The target is the DNA/RNA-binding protein Alba.

Target sequence: MSTEARDTIFIGKKPLMAYVTSTLIQLANIPSVNIKARGLSIGRAVDVAQIIARKTENAGYSIGEIKIGSESLESQDGRTRNVSTIEIEVKRNQA

Starting nanobody, numbered sequentially rather than by an antibody scheme: QVQLVESGGGMVQPGGSLRLSCAASGFTSIKIFSSWVRRAPGKGPEWVSTIFWSMGTISYADSVKGRFTISRDNAKNTLYLQMNSLKPEDTALYYCATFDTGKSKLGLHWGQGTQVTVSS

Co-folded model of the target and the binder:
């Protein structure tokens, strides 16, 4: 059965455990999830990924691919500003 | 086999209180933490609260802080959620979830859920 493409969690302002719980719910159904954030939320994404990895290490989960990048945003004055981005894969290890 | 059974839901008027229970049995591996998660009509799962089994560290969603209290009784292997000052927005099916480490993968276990309805 195919599922909705919920392999991505965007980190916002909710408590970190909300994102940890959401990610674990998805990982019970799919082998990997990507945690995405930009700007000031990047540190929070790293925290979420590390909480999951540390608490699930005995269950065979680990940090996978990490991508950093940039995204262009247009400010109210019409200027373009670049904001840093991160994408962190959390995955079930291959048996 | 792992079983989680929620109870304590019901109908209550705004401002009222309910206490949910989640009785656990059959765990043979170490529980990492347990959470209360709710699903309102037409919506996806919303995290409510988490408690770590080893350290007792607790966290809450902003929408329930100050009104809800998660707790546990290790001797009875039971998780609780005390819900005070209930609002219509709290109407949902409430699930307990427990995460443990099994061999080679994460064990995620859900109860059947208990309905909470807050209305005039």
């Amino acid at each position: 059965m195919s599922t909705e493409a919920r392999d991505t969690i965007f980190i916002g302002k909710k408590p970190l455990m909300a994102y940890v719980t959401s990610t674990l719910i998805q990982l019970a159904n799919i082998p990997s999830v990507n945690i995405k954030a930009r700007g000031l939320s990047i540190g929070r994404a790293v925290d979420v990924a590390q909480i999951i990895a540390r608490k699930t290490e005995n269950a065979g989960y680990s940090i996978g691919e990490i991508k950093i990048g940039s995204e262009s945003l247009e400010s109210q004055d019409g200027r373009t500003r670049n904001v840093s981005t991160i994408e962190i894969e959390v995955k079930r290890n291959q048996a | 086999q792992v079983q989680l059974v929620e109870s304590g839901g019901g109908m209550v008027q705004p401002g009222g209180s309910l206490r949910l229970s989640c009785a656990a049995s059959g765990f043979t591996s170490i529980k990492i933490f347990s959470s209360w998660v709710r699903r309102a009509p037409g919506k996806g799962p919303e995290w409510v609260s988490t408690i770590f089994w080893s350290m007792g560290t607790i966290s809450y969603a902003d929408s329930v802080k100050g009104r809800f209290t998660i707790s546990r009784d290790n001797a009875k292997n039971t998780l609780y959620l005390q819900m005070n000052s209930l609002k219509p927005e709290d109407t949902a099916l409430y699930y307990c979830a427990t995460f443990d480490t099994g061999k080679s993968k994460l064990g995620l276990h859900w109860g059947q859920g208990t309905q909470v309805t807050v209305s005039s």

Every structure and binding outcome described here is predicted by computation, and none has been measured.

## Step 1: Tyrosine at 101

Changing Thr101 to Tyr in the nanobody's CDR3 is predicted to be harmful. The threonine rests against Alba's Asn58, whereas the variant cannot be placed reliably on the target. A bulky ring may fit this spot poorly. The starting design remains the template, the best design so far, on which each step builds.

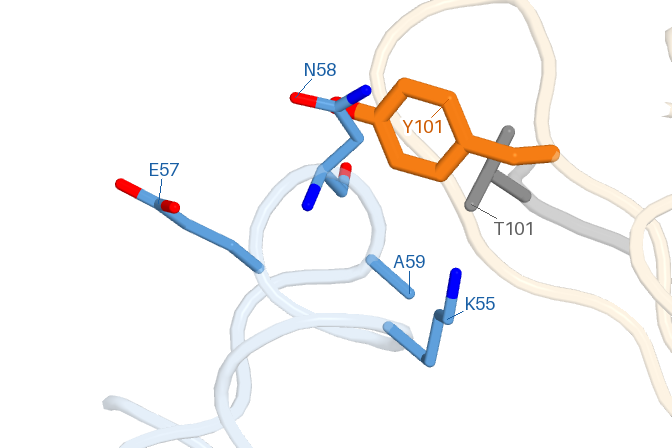
Thr101 to Tyr, overlaid on the template's pose near Alba's Asn58 and Ala59, with the old side chain gray, the new one orange and target residues blue. Only one of the repeated predictions is pictured each time, with dashes for its possible hydrogen bonds; the text counts only contacts that most of the models share.

## Step 2: Larger side chains at 35, 102 and 106

With Ser35 to Gln in CDR1, plus Gly102 to Tyr and Leu106 to Trp in CDR3, predicted affinity decreases. In the template, Leu106 sits against Alba's Leu24 and Tyr61, while the other two only graze the target. Crowding is plausible, but the variant's position is too uncertain to confirm it. The template stays.

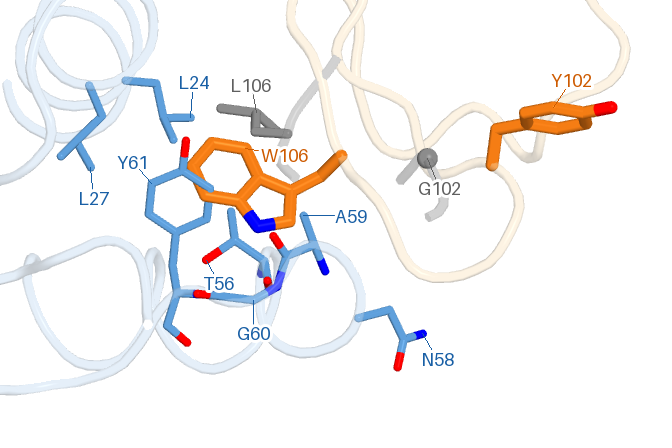
Leu106 to Trp and Gly102 to Tyr, overlaid on the template's pose near Alba's Leu24, Asn58 and Tyr61.

## Step 3: Aromatics at 33, 101 and 104

Combining Phe33 to Trp in CDR1 with Thr101 to Tyr and Ser104 to Tyr in CDR3 is expected to give a weaker binder. The template's Phe33 lies against Alba's hydrophobic Met17 and Leu24, and the variant yields no trustworthy complex for comparison. Tyr101 is already unfavorable alone, so its companions cannot be judged. None is kept.

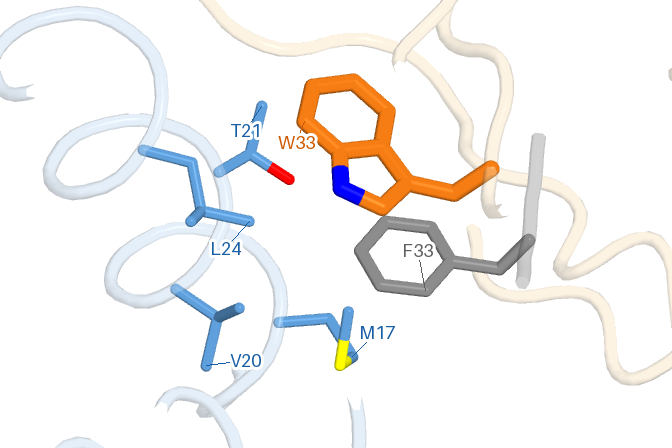
Phe33 to Trp beside Alba's Met17, Val20, Thr21 and Leu24.

## Step 4: A substitution in each CDR

Ser35 to His, Thr50 to Met and Thr101 to Met together make the modelled interaction weaker. The original small side chains meet Alba's Thr21 (lightly), Met17 and Asn58, respectively. Their replacements may need too much room, though no dependable binding arrangement emerges to show this. The template is unchanged.

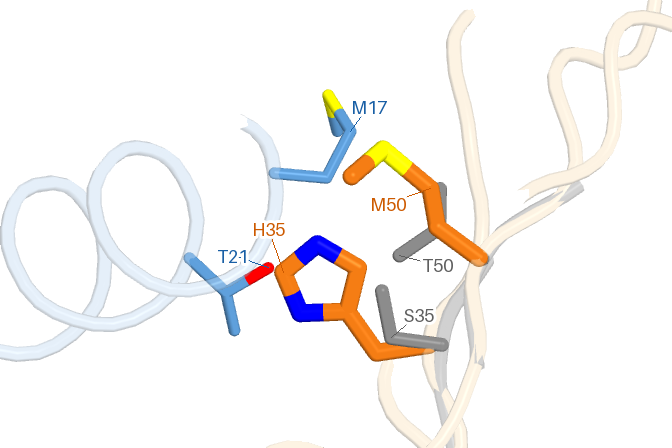
Thr50 to Met and Ser35 to His, overlaid on the template's pose near Alba's Met17 and Thr21.

## Step 5: Charge reversal at 105

After Lys105 to Asp in CDR3, the nanobody is predicted to bind more weakly. Lys105 forms a backbone-to-backbone hydrogen bond with Alba's Ala59, while the variant's placement is uncertain. Aspartate has the same backbone groups, so that contact does not explain the result. Lysine stays.

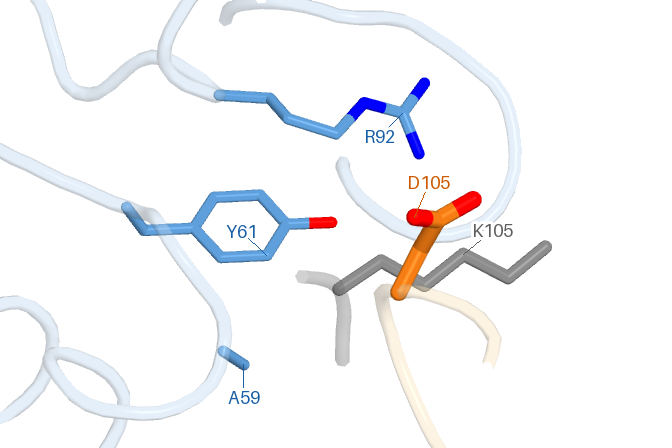
Lys105 to Asp, overlaid on the template's pose near Alba's Ala59, Tyr61 and Arg92.

## Step 6: Leucine at 32

With Ile32 to Leu in CDR1, predicted affinity increases. Isoleucine presses against Alba's Lys55, yet leucine only brushes it, so the gain is not evident from this contact. Moving the side chain's branch away from the backbone may suit the loop's shape. This variant becomes the template.

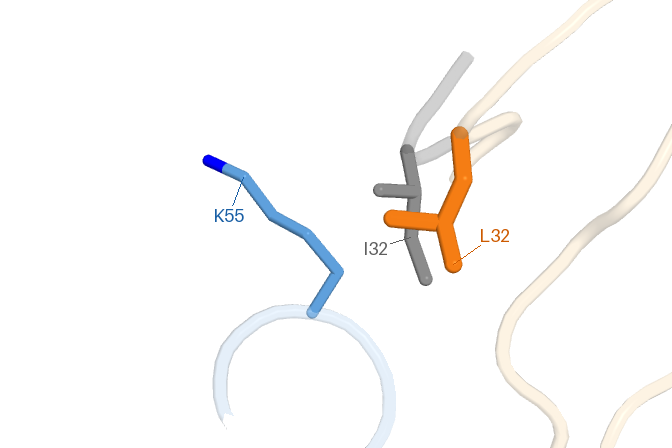
Ile32 to Leu beside Alba's Lys55.

## Step 7: Positions 33, 104 and 106

A variant carrying Phe33 to Gln in CDR1, with Ser104 to Leu and Leu106 to Ile in CDR3, is predicted to bind much more weakly. The template's Phe33 and Leu106 both cover Alba's Leu24, and Leu106 also meets the target's Tyr61. A polar glutamine and a differently branched isoleucine may disturb this hydrophobic cluster, but the new contacts cannot be modelled reliably. All three are dropped.

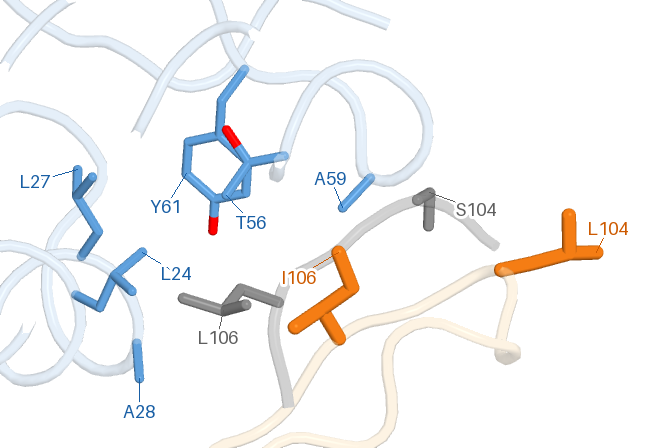
Leu106 to Ile and Ser104 to Leu, overlaid on the template's pose near Alba's Leu24, Ala59 and Tyr61.

## Step 8: Positions 99, 104 and 105

Phe99 to Val, Ser104 to Asn and Lys105 to Arg, all in CDR3, make the modelled interaction stronger. Like the lysine, Arg105 lies near Alba's positively charged Arg92, but it also rests against that residue and hydrogen-bonds to the backbone of Alba's Ala28. Arginine's flat, hydrogen-donating tip suits both roles. Val99 gives up phenylalanine's contacts with Alba's Thr21, Leu24 and Ile25, and Asn104 remains peripheral.

Elsewhere, the binder's Phe33 and Phe52 pick up the target's Thr21 and Leu24, respectively, and Leu106 gains a backbone hydrogen bond to Alba's Tyr61. The binder's Trp47, Thr50 and Leu108 lose some packing. The benefit may come from this broader resettling, and all three substitutions enter the template.

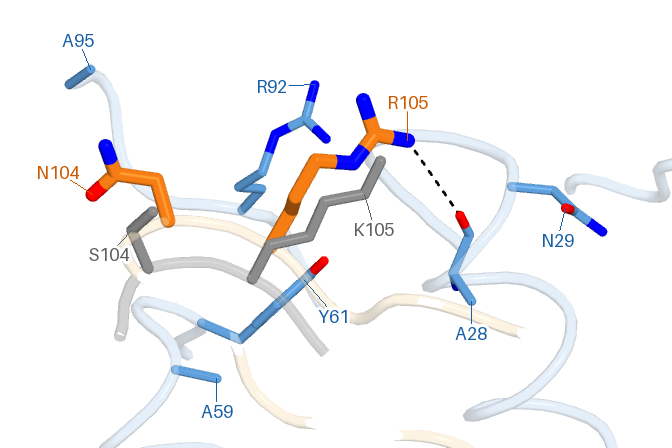
Lys105 to Arg and Ser104 to Asn near Alba's Ala28, Ala59 and Arg92.

## Step 9: Aliphatics at 57, 101 and 107

Thr57 to Val in CDR2, with Thr101 to Ile and Gly107 to Leu in CDR3, leaves predicted affinity about the same. Ile101 meets Alba's Ala59 as threonine does, while Val57 and Leu107 merely skim the target's Met17 and Ala28. Framework Pro45 gains contact with Alba's Thr3, but the added hydrophobic groups seem to bury little. The template is retained.

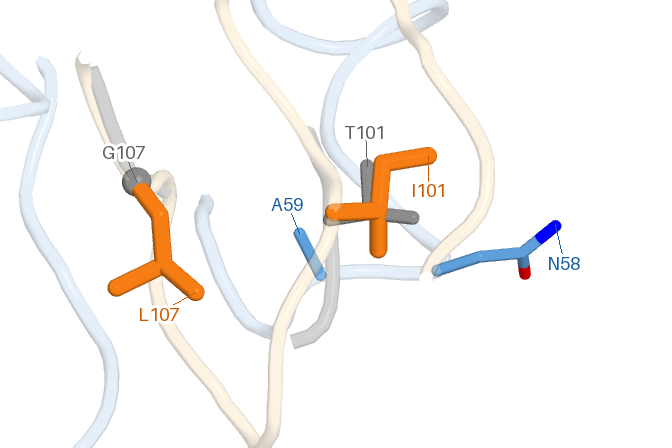
Thr101 to Ile and Gly107 to Leu, with Alba's Asn58 and Ala59.

## Step 10: Isoleucine at 31

Lys31 to Ile in CDR1 is predicted to be harmless but no help. Neither side chain holds a contact with Alba, which probably explains the indifference. Elsewhere, Thr50 gains packing against Alba's Thr21, while Asp62 leaves Alba's Pro15 and Arg105 loses its hydrogen bond to Alba's Ala28. The template keeps lysine.

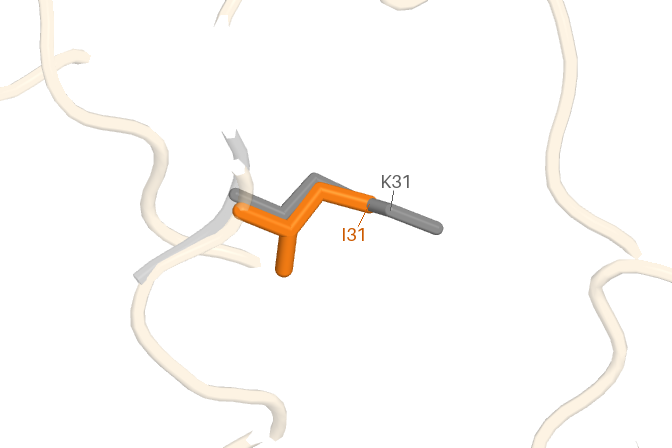
Lys31 to Ile, with no target residue close enough to be drawn.

## Step 11: Positions 54, 55 and 101

With Ser54 to Asp and Met55 to Asp in CDR2, plus Thr101 to Leu in CDR3, the nanobody is predicted to bind more tightly. Neither original CDR2 residue engages the target steadily, whereas each aspartate forms a salt bridge with Alba's Lys55. Leu101 trades threonine's packing against Alba's Ala59 for glancing contacts. Charge pairing is the likeliest explanation, although it is not tested alone. The template takes all three.

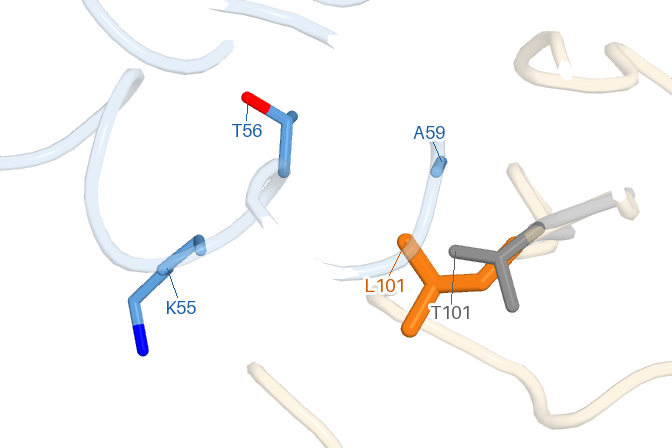
Thr101 to Leu near Alba's Lys55, Thr56 and Ala59.

## Step 12: Glutamine at 105

Arg105 to Gln in CDR3 leaves the modelled interaction about as strong as before. Glutamine loses the hydrogen bond to Alba's Ala28 backbone, but still lies against Alba's Arg92 and now hydrogen-bonds to it, without bringing like charges together. These effects may cancel. Arginine remains in the template.

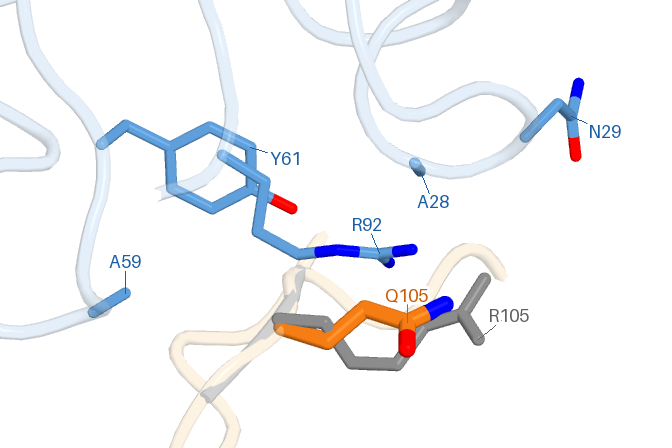
Arg105 to Gln near Alba's Ala28, Tyr61 and Arg92.

## Step 13: Positions 35, 59 and 105

When Ser35 to Asn in CDR1, Ser59 to Val in CDR2 and Arg105 to Ile in CDR3 are combined, predicted affinity decreases sharply. Ile105 still touches Alba's Arg92, but its side chain cannot hydrogen-bond as arginine or glutamine can. Asn35 makes only light contact, and Val59 adds Alba's Pro15 to its packing against Alba's Met17.

Meanwhile, the binder's Thr50 exchanges its hydrogen bond to Alba's Thr21 for simple packing, and Leu32 no longer rests on the target's Leu24 and Lys55. These losses may add up, and the variant is discarded.

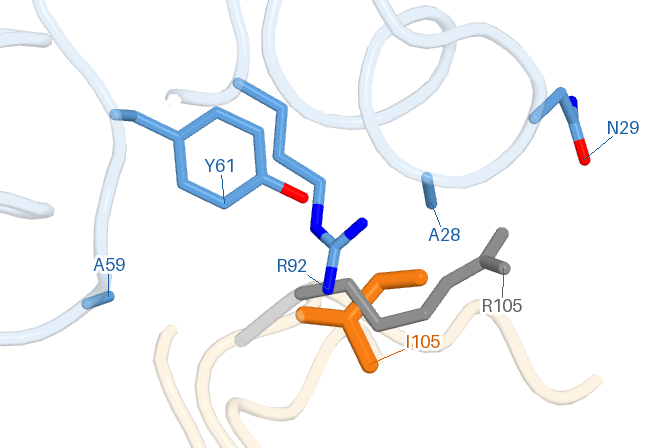
Arg105 to Ile near Alba's Ala28, Tyr61 and Arg92.

## Step 14: Positions 101, 103 and 104

The CDR3 substitutions Leu101 to Ile, Lys103 to Arg and Asn104 to Gly are together predicted to be neutral. Ile101 settles closer against Alba's Ala59, Arg103 loses lysine's faint contacts, and Gly104 grazes the surface as asparagine does. Framework Trp47 gains contact with Alba's Met17. This stretch of loop appears fairly tolerant, and the template stands.

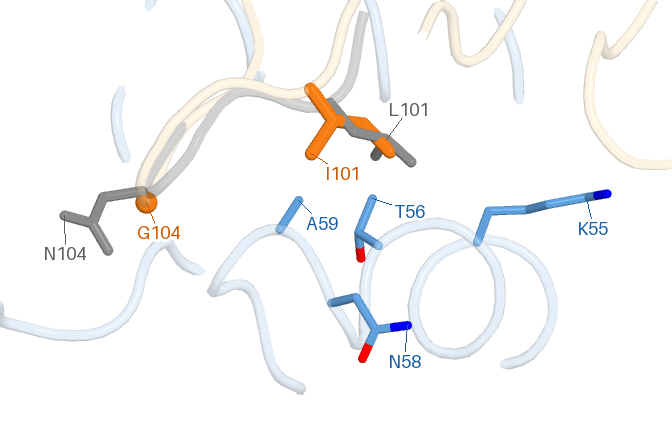
Asn104 to Gly and Leu101 to Ile near Alba's Lys55, Asn58 and Ala59.

## Step 15: Positions 52, 55 and 106

Phe52 to Tyr and Asp55 to Gln in CDR2, with Leu106 to Val in CDR3, are expected to give a far weaker binder. Tyr52 gains a hydrogen bond to Alba's Thr21 but loses Alba's Leu24. Gln55 forfeits the salt bridge, and the shorter Val106 no longer reaches the target's Leu27 and Thr56.

The binder's Leu32, Val37 and Trp47 also lose contacts, although Leu101 gains Alba's Thr56. Each substitution gives something up, so none can be singled out, and none is kept.

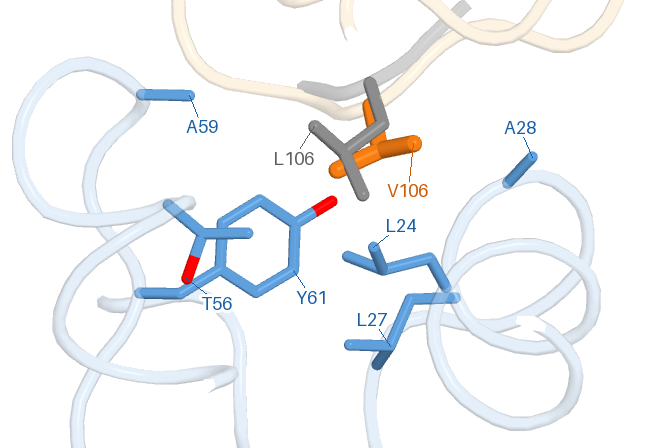
Leu106 to Val among Alba's Leu27, Ala28, Thr56 and Tyr61.

## Step 16: Positions 33, 103 and 107

Phe33 to Leu in CDR1, combined with Lys103 to Pro and Gly107 to Tyr in CDR3, is predicted to be helpful. Leu33 keeps Alba's Leu24 but releases its Thr21 and Ile25, while Pro103 and Tyr107 touch the target as lightly as their predecessors. Framework Trp47 and Trp110 gain contacts with Alba's Met17 and Ile25, respectively. The smaller leucine may let the framework settle, or proline may steady the loop. All three are carried forward.

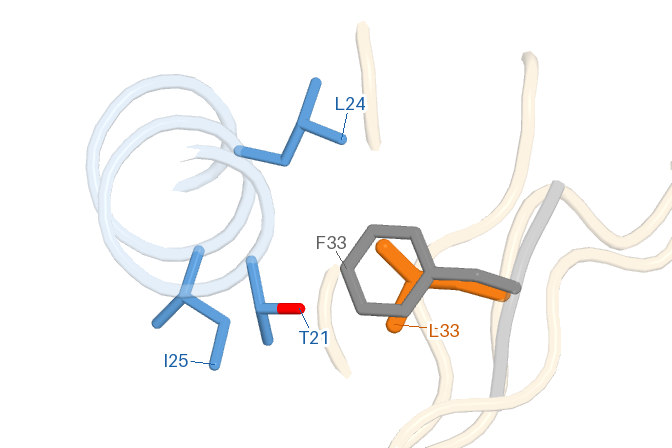
Phe33 to Leu beside Alba's Thr21, Leu24 and Ile25.

## The resulting design

The step 16 variant is the best overall. It is predicted to bind far more tightly than the starting nanobody, and its interface is modelled with confidence.

Final sequence: QVQLVESGGGMVQPGGSLRLSCAASGFTSIKLLSSWVRRAPGKGPEWVSTIFWDDGTISYADSVKGRFTISRDNAKNTLYLQMNSLKPEDTALYYCATVDLGPNRLYLHWGQGTQVTVSS

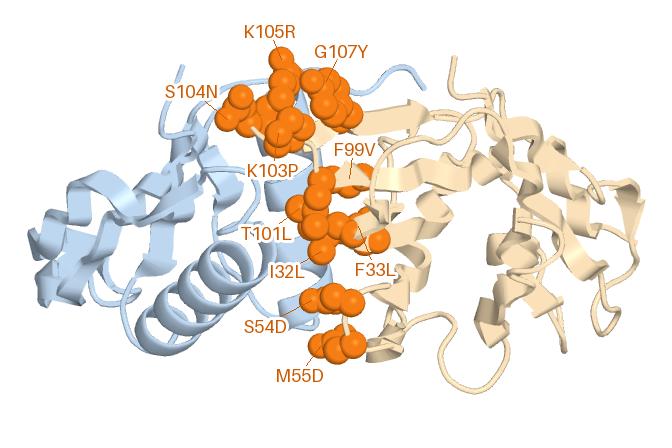
The final complex, with Alba pale blue, the nanobody pale orange and side chains that differ from the start as orange spheres.

## What Alba wants from a binder

The predictions favor hydrophobic cover for Alba's helical face, from Met17 to Ala28. The binder supplies it with leucines at 32, 33, 106 and 108 and the aromatic Trp47, Phe52 and Trp110. Leu106 reaches Alba's Leu27, Ala28, Thr56 and Tyr61, and every variant replacing it is predicted to bind more weakly, though each also carries other substitutions.

They also favor specific polar partners: aspartates at binder positions 54 and 55 for Alba's Lys55, and Thr50 for Alba's Thr21. At binder position 105, beside Alba's Arg92, a long hydrogen-bonding side chain appears suitable, with arginine and glutamine about equal. Binder positions 31, 57, 103, 104 and 107 accept some variety.

The predictions argue most directly against tyrosine at binder position 101 and aspartate at 105. Combined substitutions also suggest caution about enlarging the binder's Ser35, making position 33 polar, removing the charge at 55 or making 105 purely hydrophobic. Simply adding hydrophobic groups where they scarcely reach Alba brings no consistent predicted gain.